# Reading the interface of a minibinder for an AraC-family regulator

The target is an AraC-family transcriptional regulator from Vibrionaceae, possibly just one domain of it. Its site is a largely hydrophobic surface of strands, bordered by helices and loops.

Target sequence: MKAQFEKVEYAQDSSWQLLIRRLESIPFEWHFHPEFELTLTLNSAGERYIGDTISEYGDYDLVLLGPNIPHTWQSRTSLDSGLEQRVYVLWFDMQWIQEVARLFPECRSVLPC

Starting binder, 63 residues: MKTFRTERRRILAEEFERLVEEYEEEEEEEEEEEEERRRLEREYMQMLALIVRMIMEEIKSSQ

Predicted starting complex, target first:
């Protein structure tokens, strides 16, 4: 299985972007990108594929990904069939992490540099 | 890549959900004014950065 490069489009010179998806199901889309990713998957259960690991997930699945790790979620079902599945994705880069360390210097030891 | 196990991680997930939904609602209201949109983006960047820091600290403390 080959991962595809995903180009994250920046509408401005921002160091972060937010993607909000509302879907009947989450399709298998195996890809990677250089940005960090914080993803929250809601009203969904299925399997997630991260690197060489496959895991089951359910509601409120919160995952933090580092750069260039191939990944996808694939839903098997919604948890409430009357509602859409939701995927909230925050993409950010190293500049954004450095700005976070500048704003909150007490947390510099957790900065991934 | 593990599901976060603690009640604290669930609380952080719920807070992230709340911030995203508030941002979406406010962005829809401010869509027609570029200056207000930039102000909204900056305000939420700071709140989202705090959430990411808390998540990173939770990961570190669970090692």
């Amino acid at each position: 299985m080959k991962a595809q490069f995903e180009k994250v489009e920046y509408a401005q010179d921002s160091s972060w972007q937010l993607l909000i998806r509302r879907l009947e199901s989450i399709p298998f889309e195996w890809h990677f990108h250089p940005e960090f990713e914080l993803t929250l998957t809601l009203n969904s259960a299925g399997e997630r594929y991260i690197g060489d690991t496959i895991s089951e997930y359910g509601d409120y699945d919160l995952v933090l990904l580092g750069p260039n790790i191939p990944h996808t979620w694939q839903s098997r079902t919604s948890l409430d069939s009357g509602l859409e599945q939701r995927v909230y994705v925050l993409w950010f880069d190293m500049q954004w992490i450095q700005e976070v360390a500048r704003l909150f210097p007490e947390c510099r030891s957790v900065l991934p540099c | 890549m593990k599901t976060f196990r603690t009640e604290r991680r669930r609380i952080l997930a719920e807070e992230f959900e709340r911030l995203v939904e508030e941002y979406e609602e406010e962005e829809e209201e401010e869509e027609e004014e570029e200056e207000e949109r930039r102000r909204l983006e900056r305000e939420y960047m700071q709140m989202l950065a705090l959430i990411v820091r808390m998540i990173m600290e939770e990961i570190k403390s669970s090692q």

The binder's helix 1 lies against the target's strands, around Tyr60, Arg86 and Tyr88. Helix 2 reaches the target's Trp16, Phe92 and Trp96. Every structure and binding outcome here is computed, and nothing has been measured.

Each mutant is made from the running best and compared with it, beginning with the starting binder. Substitutions are always in the binder.

## Charged and hydrophobic contacts of the helices

What does changing glutamate 21 to lysine do to target engagement?

Prediction: probably weaker engagement. In helix 1, Glu21 forms a salt bridge with the target's Arg86 and both hydrogen-bonds to and packs against its Tyr88. The mutant cannot be placed reliably on the target. Lysine likely replaces attraction to Arg86 with repulsion.

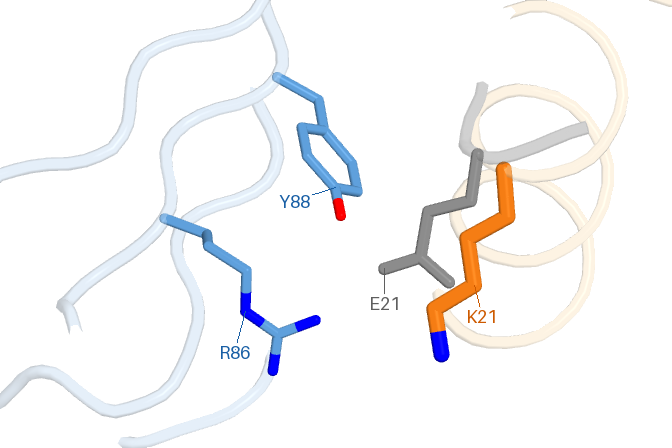
Glutamate 21 to lysine beside the target's Arg86 and Tyr88, with the old side chain gray, the new one orange and target residues blue. In every panel, a dashed line is a polar contact in that particular model; the text goes by what most predictions agree on, which may be fewer bonds.

Would changing glutamate 14 to arginine, leucine 48 to lysine, leucine 50 to lysine and arginine 53 to lysine make binding worse or better?

Prediction: worse. Originally, Glu14 in helix 1 rests on the target's Tyr60. In helix 2, Leu48 meets the target's Trp16 and Leu90, Leu50 grazes its Phe104, and Arg53 lies against Phe104 and Cys107. The mutant has no dependable pose. Burying a charge at 48 is a plausible cause, but the effects cannot be separated.

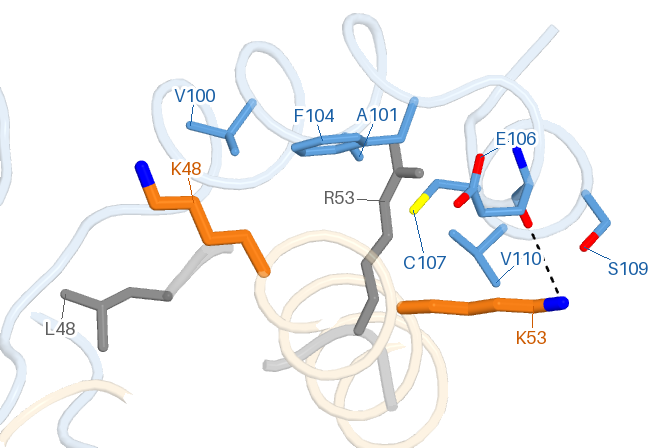
Arginine 53 to lysine and leucine 48 to lysine, with target residues including Val100, Phe104 and Cys107.

How does binding shift, if at all, on changing only leucine 48 to glutamine?

Prediction: it shifts downward. Leu48 packs against the target's Trp16 and Leu90, whereas glutamine leaves the binder's placement uncertain. Even an uncharged polar group seems to suit this greasy patch poorly.

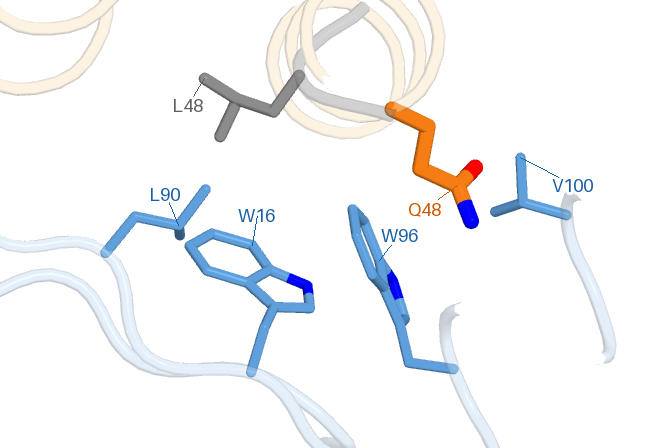
Leucine 48 to glutamine among the target's Trp16, Leu90, Trp96 and Val100.

In which direction does changing glutamate 24 to serine push binding?

Prediction: it stays about where it is. Glu24, in helix 1, packs on the target's Ile20 and pairs with its Arg22. Serine loses the salt bridge and only brushes Ile20, while the binder's Met56 and Ile59 pick up the target's Leu64. The salt bridge appears dispensable, but the running best is unchanged.

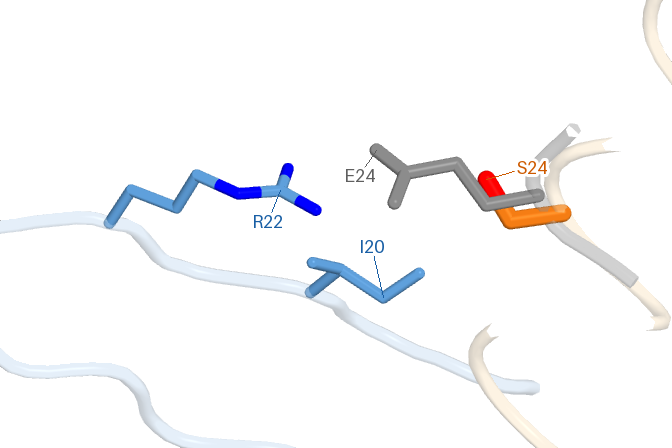
Glutamate 24 to serine near the target's Ile20 and Arg22.

## The N-terminal loop and the helix faces

What is the consequence for engagement of changing threonine 3 to tyrosine?

Prediction: probably no real change. In the N-terminal loop, Thr3 skims the target's Arg48, and tyrosine skims its Ile50 instead. The binder's Arg53 also loses the target's Phe104. The larger ring seems to find nowhere to settle.

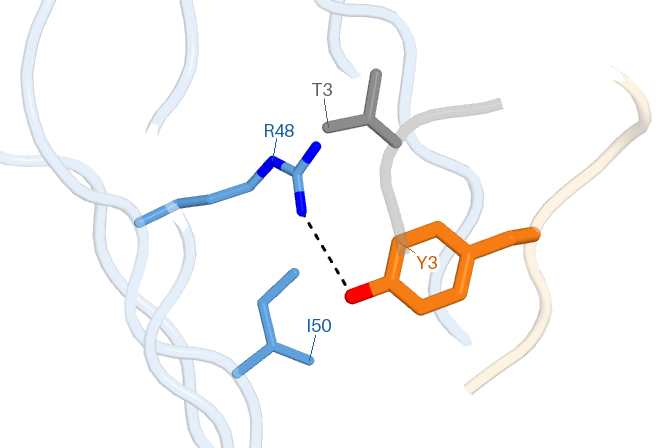
Threonine 3 to tyrosine near the target's Arg48 and Ile50, with the old binder laid onto the new pose.

Would changing phenylalanine 16 to isoleucine make the binder worse or better at binding?

Prediction: worse. Phe16 projects from helix 1 into a pocket formed by the target's Leu38, Leu40, Tyr88 and Leu90. With isoleucine, no trustworthy pose emerges. Being hydrophobic is apparently not enough: the shorter, branched side chain probably cannot fill the ring's space.

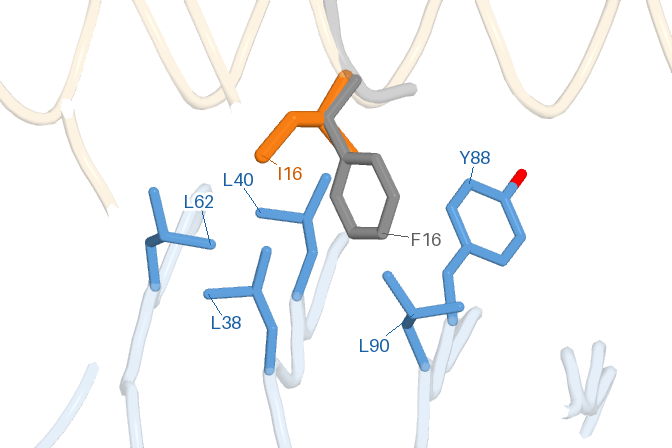
Phenylalanine 16 to isoleucine amid the target's Leu38, Leu40, Tyr88 and Leu90.

Does binding shift on changing arginine 53 to asparagine?

Prediction: it hardly shifts. Arg53 lies against the target's Phe104 and Cys107, while the shorter asparagine only grazes its Ile97 and Cys107. Neither arginine's reach nor its charge seems essential.

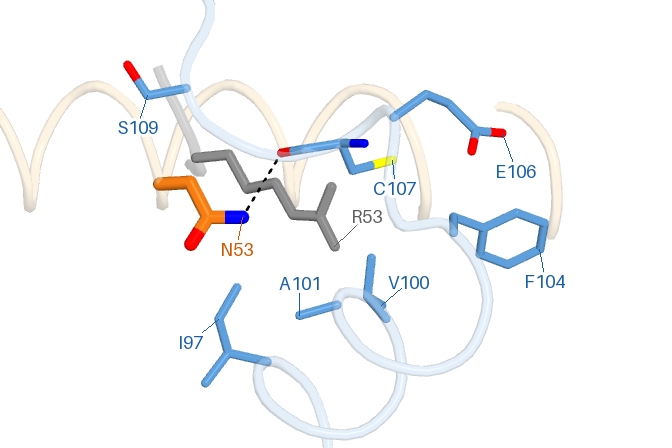
Arginine 53 to asparagine near the target's Ile97, Phe104 and Cys107.

Which way does changing valine 52 to asparagine push binding?

Prediction: downward. Val52, in helix 2, nestles against the target's Phe92 and Trp96, and the mutant cannot be positioned with confidence. Asparagine is similar in size, so the likely problem is burying an amide without good hydrogen-bond partners.

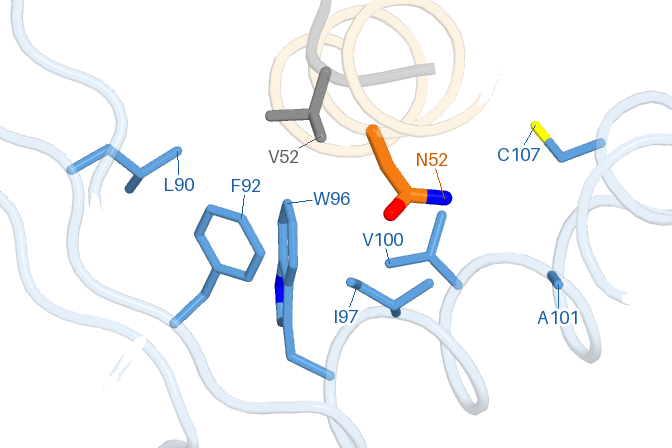
Valine 52 to asparagine, with target residues including Phe92, Trp96 and Ile97.

What does changing glutamate 17 to alanine do to engagement?

Prediction: probably little. In helix 1, Glu17 packs on the target's Leu42 and Tyr60, hydrogen-bonds to Tyr60 and forms a salt bridge with Arg86. Alanine trades all this for contact with the target's Tyr88, and the binder's Arg53 again leaves Phe104. Perhaps the binder's Glu21 is partner enough for Arg86.

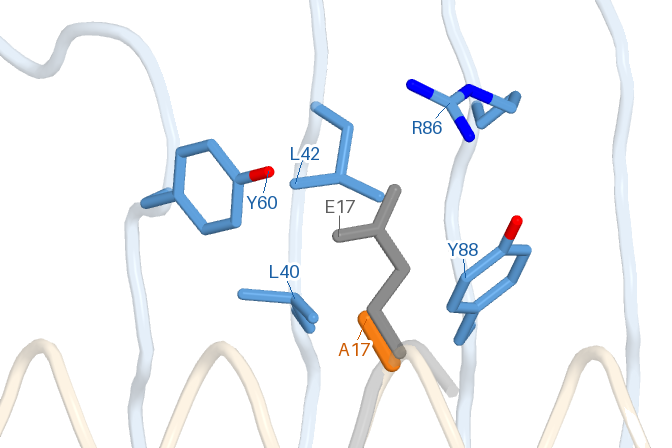
Glutamate 17 to alanine near the target's Leu42, Tyr60, Arg86 and Tyr88.

Would binding be worse or better after changing methionine 1 to tyrosine, alanine 13 to isoleucine, leucine 48 to lysine and isoleucine 55 to leucine?

Prediction: worse. Beforehand, Met1 touches the target's Ile50, Ala13 in helix 1 its Tyr60 and Leu62, Leu48 its Trp16 and Leu90, and Ile55 in helix 2 its Leu38 and Leu62. The mutant's pose is unreliable. Given the glutamine result, Lys48 is a reasonable suspect, though the others may contribute. The starting binder remains the running best.

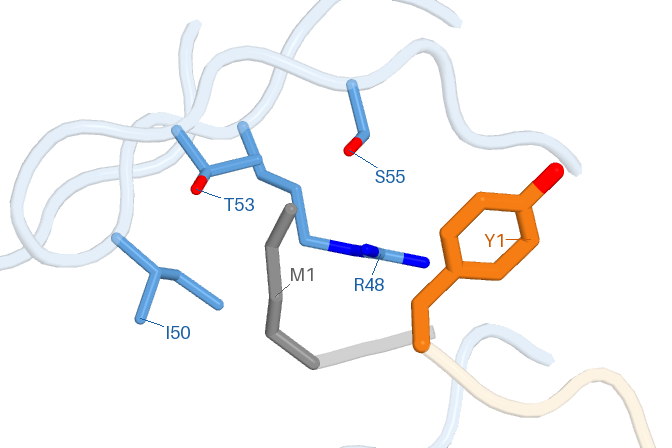
Methionine 1 to tyrosine near the target's Arg48, Ile50 and Thr53, with the mutant laid onto the earlier design's pose.

## The connecting loop and its flanking helices

How does binding shift, if at all, on changing glutamate 33 to serine?

Prediction: it shifts sharply upward. Position 33 lies in the loop between the helices, and neither residue makes lasting contact with the target. Elsewhere, the binder's Ile59 gains the target's Leu64, and its Leu48 loses Trp16. These contacts do not explain the gain, though serine might ease repulsion within a long run of glutamates. This mutant becomes the running best.

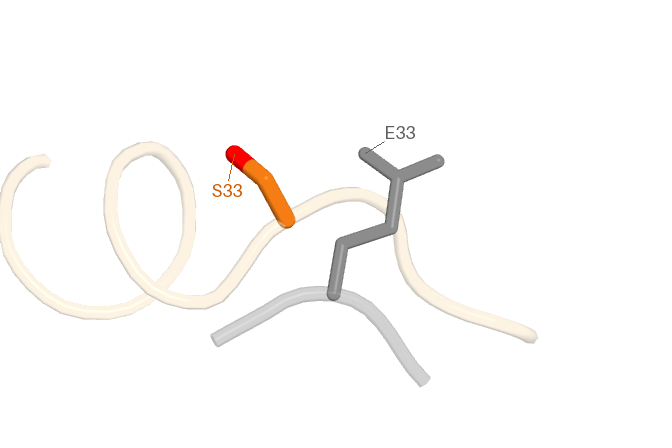
Glutamate 33 to serine, with the old binder laid onto the new pose and no target residue close enough to draw.

In which direction is binding pushed by changing alanine 13 to glutamine, glutamate 41 to arginine, glutamine 46 to glutamate and alanine 49 to isoleucine?

Prediction: steeply downward. In the running best, Ala13 fits against the target's Tyr60 and Leu62. Along helix 2, Glu41 brushes the target's Trp16, Gln46 rests on its Phe104, and Ala49 meets Trp96 and Val100. The mutant has no convincing placement. Larger side chains may crowd the alanine sites, but neither is tested alone.

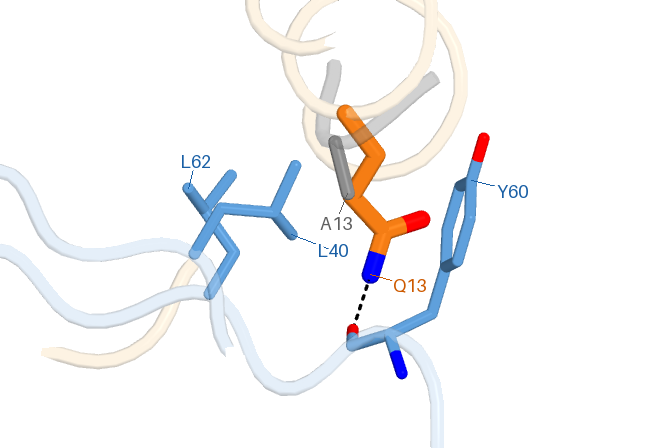
Alanine 13 to glutamine beside the target's Leu40, Tyr60 and Leu62.

What happens to engagement on changing valine 20 to isoleucine, tyrosine 23 to tryptophan, glutamate 34 to alanine and isoleucine 55 to proline?

Prediction: probably weaker engagement. In helix 1, Ile20 keeps valine's contacts with the target's Leu18, Ile20 and Tyr88, and Trp23 adds the target's Trp16 to tyrosine's Leu18 contact. Position 34 stays clear of the target. Pro55 gives up isoleucine's packing on the target's Leu38, Leu62 and Leu64.

The pose shifts. New contacts appear, including a hydrogen bond from the binder's Arg37 to the target's Ser14, but the binder's Ala49 leaves Trp96 and Val100, and its Val52 leaves Phe92. Proline may distort helix 2, although this mutant does not isolate it.

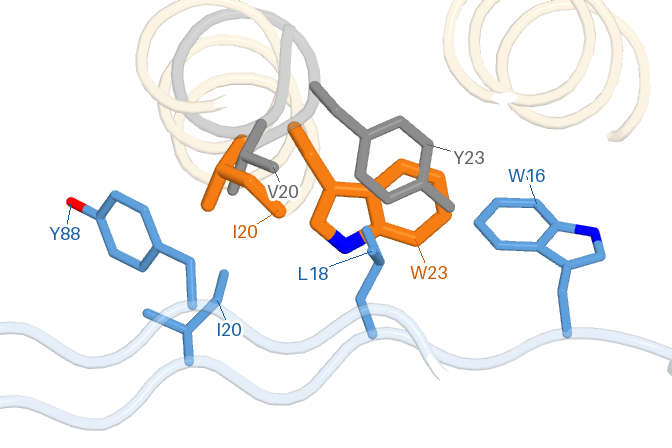
Valine 20 to isoleucine and tyrosine 23 to tryptophan, with the target's Trp16, Leu18, Ile20 and Tyr88.

With Ser33 in place, would changing glutamate 17 to alanine make binding worse or better?

Prediction: neither, to any clear degree. Alanine again exchanges contacts with the target's Leu42, Tyr60 and Arg86 for packing on Tyr88. The repeat suggests that this glutamate is optional, though the running best keeps it.

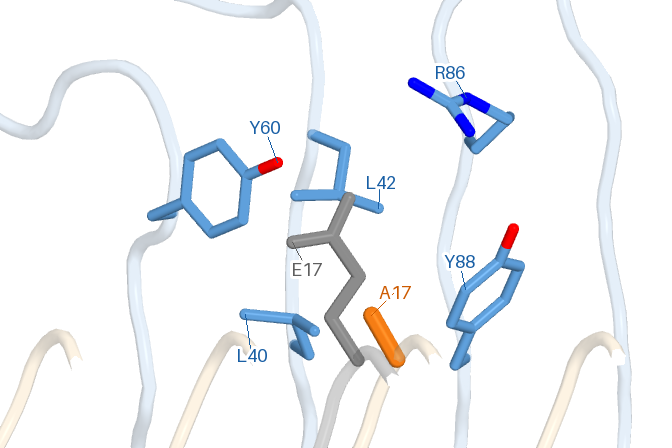
Glutamate 17 to alanine among the target's Leu40, Leu42, Tyr60, Arg86 and Tyr88.

## The edges of the interface

Does binding shift on changing arginine 9 to proline?

Prediction: it barely moves. Both residues only graze the target's Leu62. Position 9 lies in a loop just before helix 1, where proline's constrained backbone is probably easier to accommodate than within a helix.

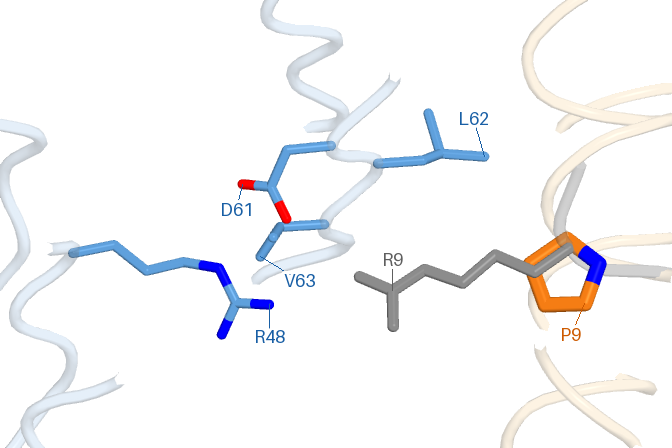
Arginine 9 to proline near the target's Arg48, Asp61, Leu62 and Val63.

Which way does changing methionine 54 to glutamine push binding?

Prediction: upward. Neither residue at this helix 2 position touches the target consistently, but the binder's Leu48 regains the target's Trp16. A polar side chain may suit an exposed position better, so the effect is presumably indirect. Gln54 joins Ser33 in the running best.

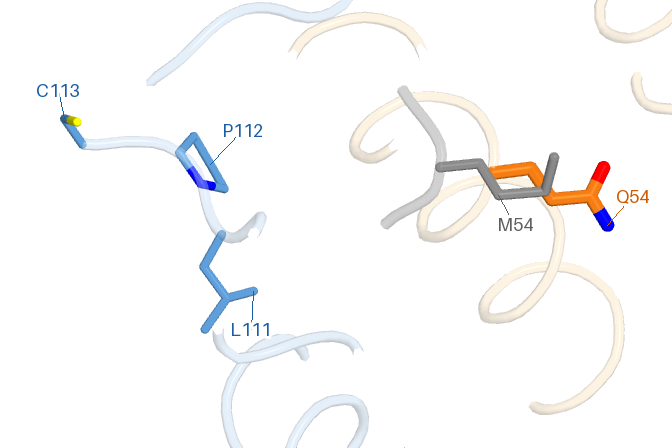
Methionine 54 to glutamine, with the target's Leu111, Pro112 and Cys113.

What follows for engagement from changing phenylalanine 4 to tyrosine, arginine 5 to phenylalanine, glutamate 7 to isoleucine and methionine 45 to glycine?

Prediction: probably stronger engagement. Previously, Phe4 only brushes the target's Leu62, and Arg5 and Glu7 make no lasting contact. Now Tyr4 packs on the target's Ile50 and Leu65 and hydrogen-bonds to its Thr53. Phe5 and Ile7 form backbone hydrogen bonds with the target's Leu64 and Leu62, respectively, and Ile7 packs along Leu62, Val63 and Leu64. The binder's Thr3 adds a backbone bond to the target's Gly66 and touches Ile69.

There are losses too. In helix 2, Gly45 retains little of methionine's packing on the target's Trp16 and Trp96. The binder's Arg9 leaves Leu62, and its Ile55 leaves Leu62 and Leu64. Pairing the N-terminus with a target strand plausibly outweighs these, since aromatic and beta-branched residues favor strands. No single substitution can take the credit, and all four are carried forward.

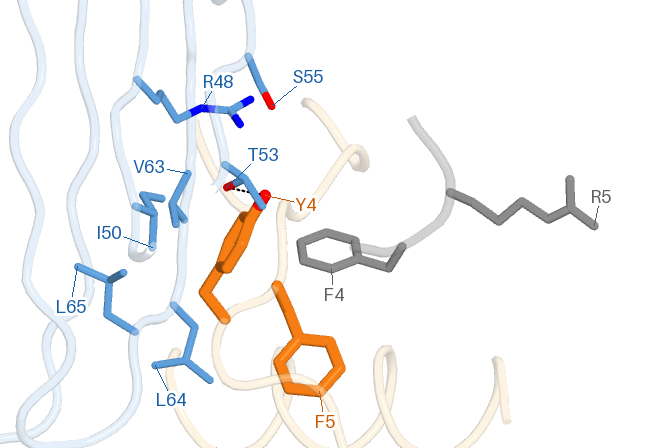
Phenylalanine 4 to tyrosine and arginine 5 to phenylalanine near the target's Ile50, Thr53, Leu64 and Leu65, with the old binder laid onto the new pose.

## The whole interface

That mutant is the overall best, carrying Tyr4, Phe5, Ile7, Ser33, Gly45 and Gln54. It is predicted to bind far better than the starting binder, and its interface is modelled with confidence.

Final binder: MKTYFTIRRRILAEEFERLVEEYEEEEEEEEESEEERRRLEREYGQMLALIVRQIMEEIKSSQ

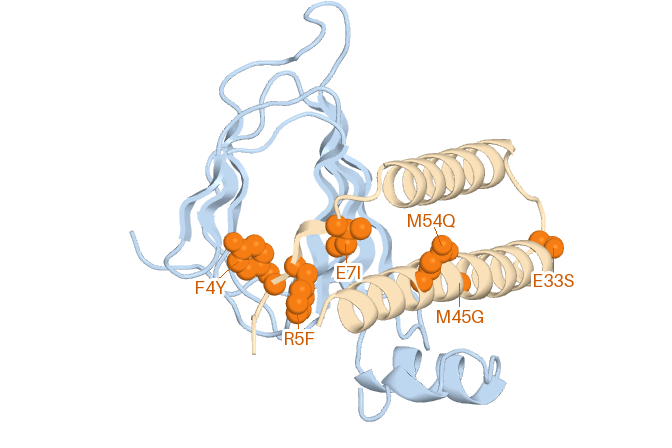
The final complex, with the target pale blue, the binder pale orange and side chains that differ from the start as orange spheres.

## What the target wants

The predictions favor a hydrophobic core: an aromatic ring at binder position 16 for the target's Leu38, Leu40, Tyr88 and Leu90, leucine at 48 near Trp16 and Leu90, and valine at 52 against Phe92 and Trp96. They favor glutamate over lysine at 21, facing the target's Arg86 and Tyr88, while binder positions 9, 17, 24 and 53 tolerate the changes tried.

They also favor strand-forming residues at 4, 5 and 7 alongside the target's Leu62 to Gly66, though these are tested only together and with Gly45. Away from the target, serine at 33 and glutamine at 54 are preferred.

The substitutions to avoid, by these predictions, are polar residues at 48 or 52, isoleucine at 16 and a charge reversal at 21. Larger side chains at 13 and 49 and proline at 55 also warrant caution, although that evidence comes only from combined mutants.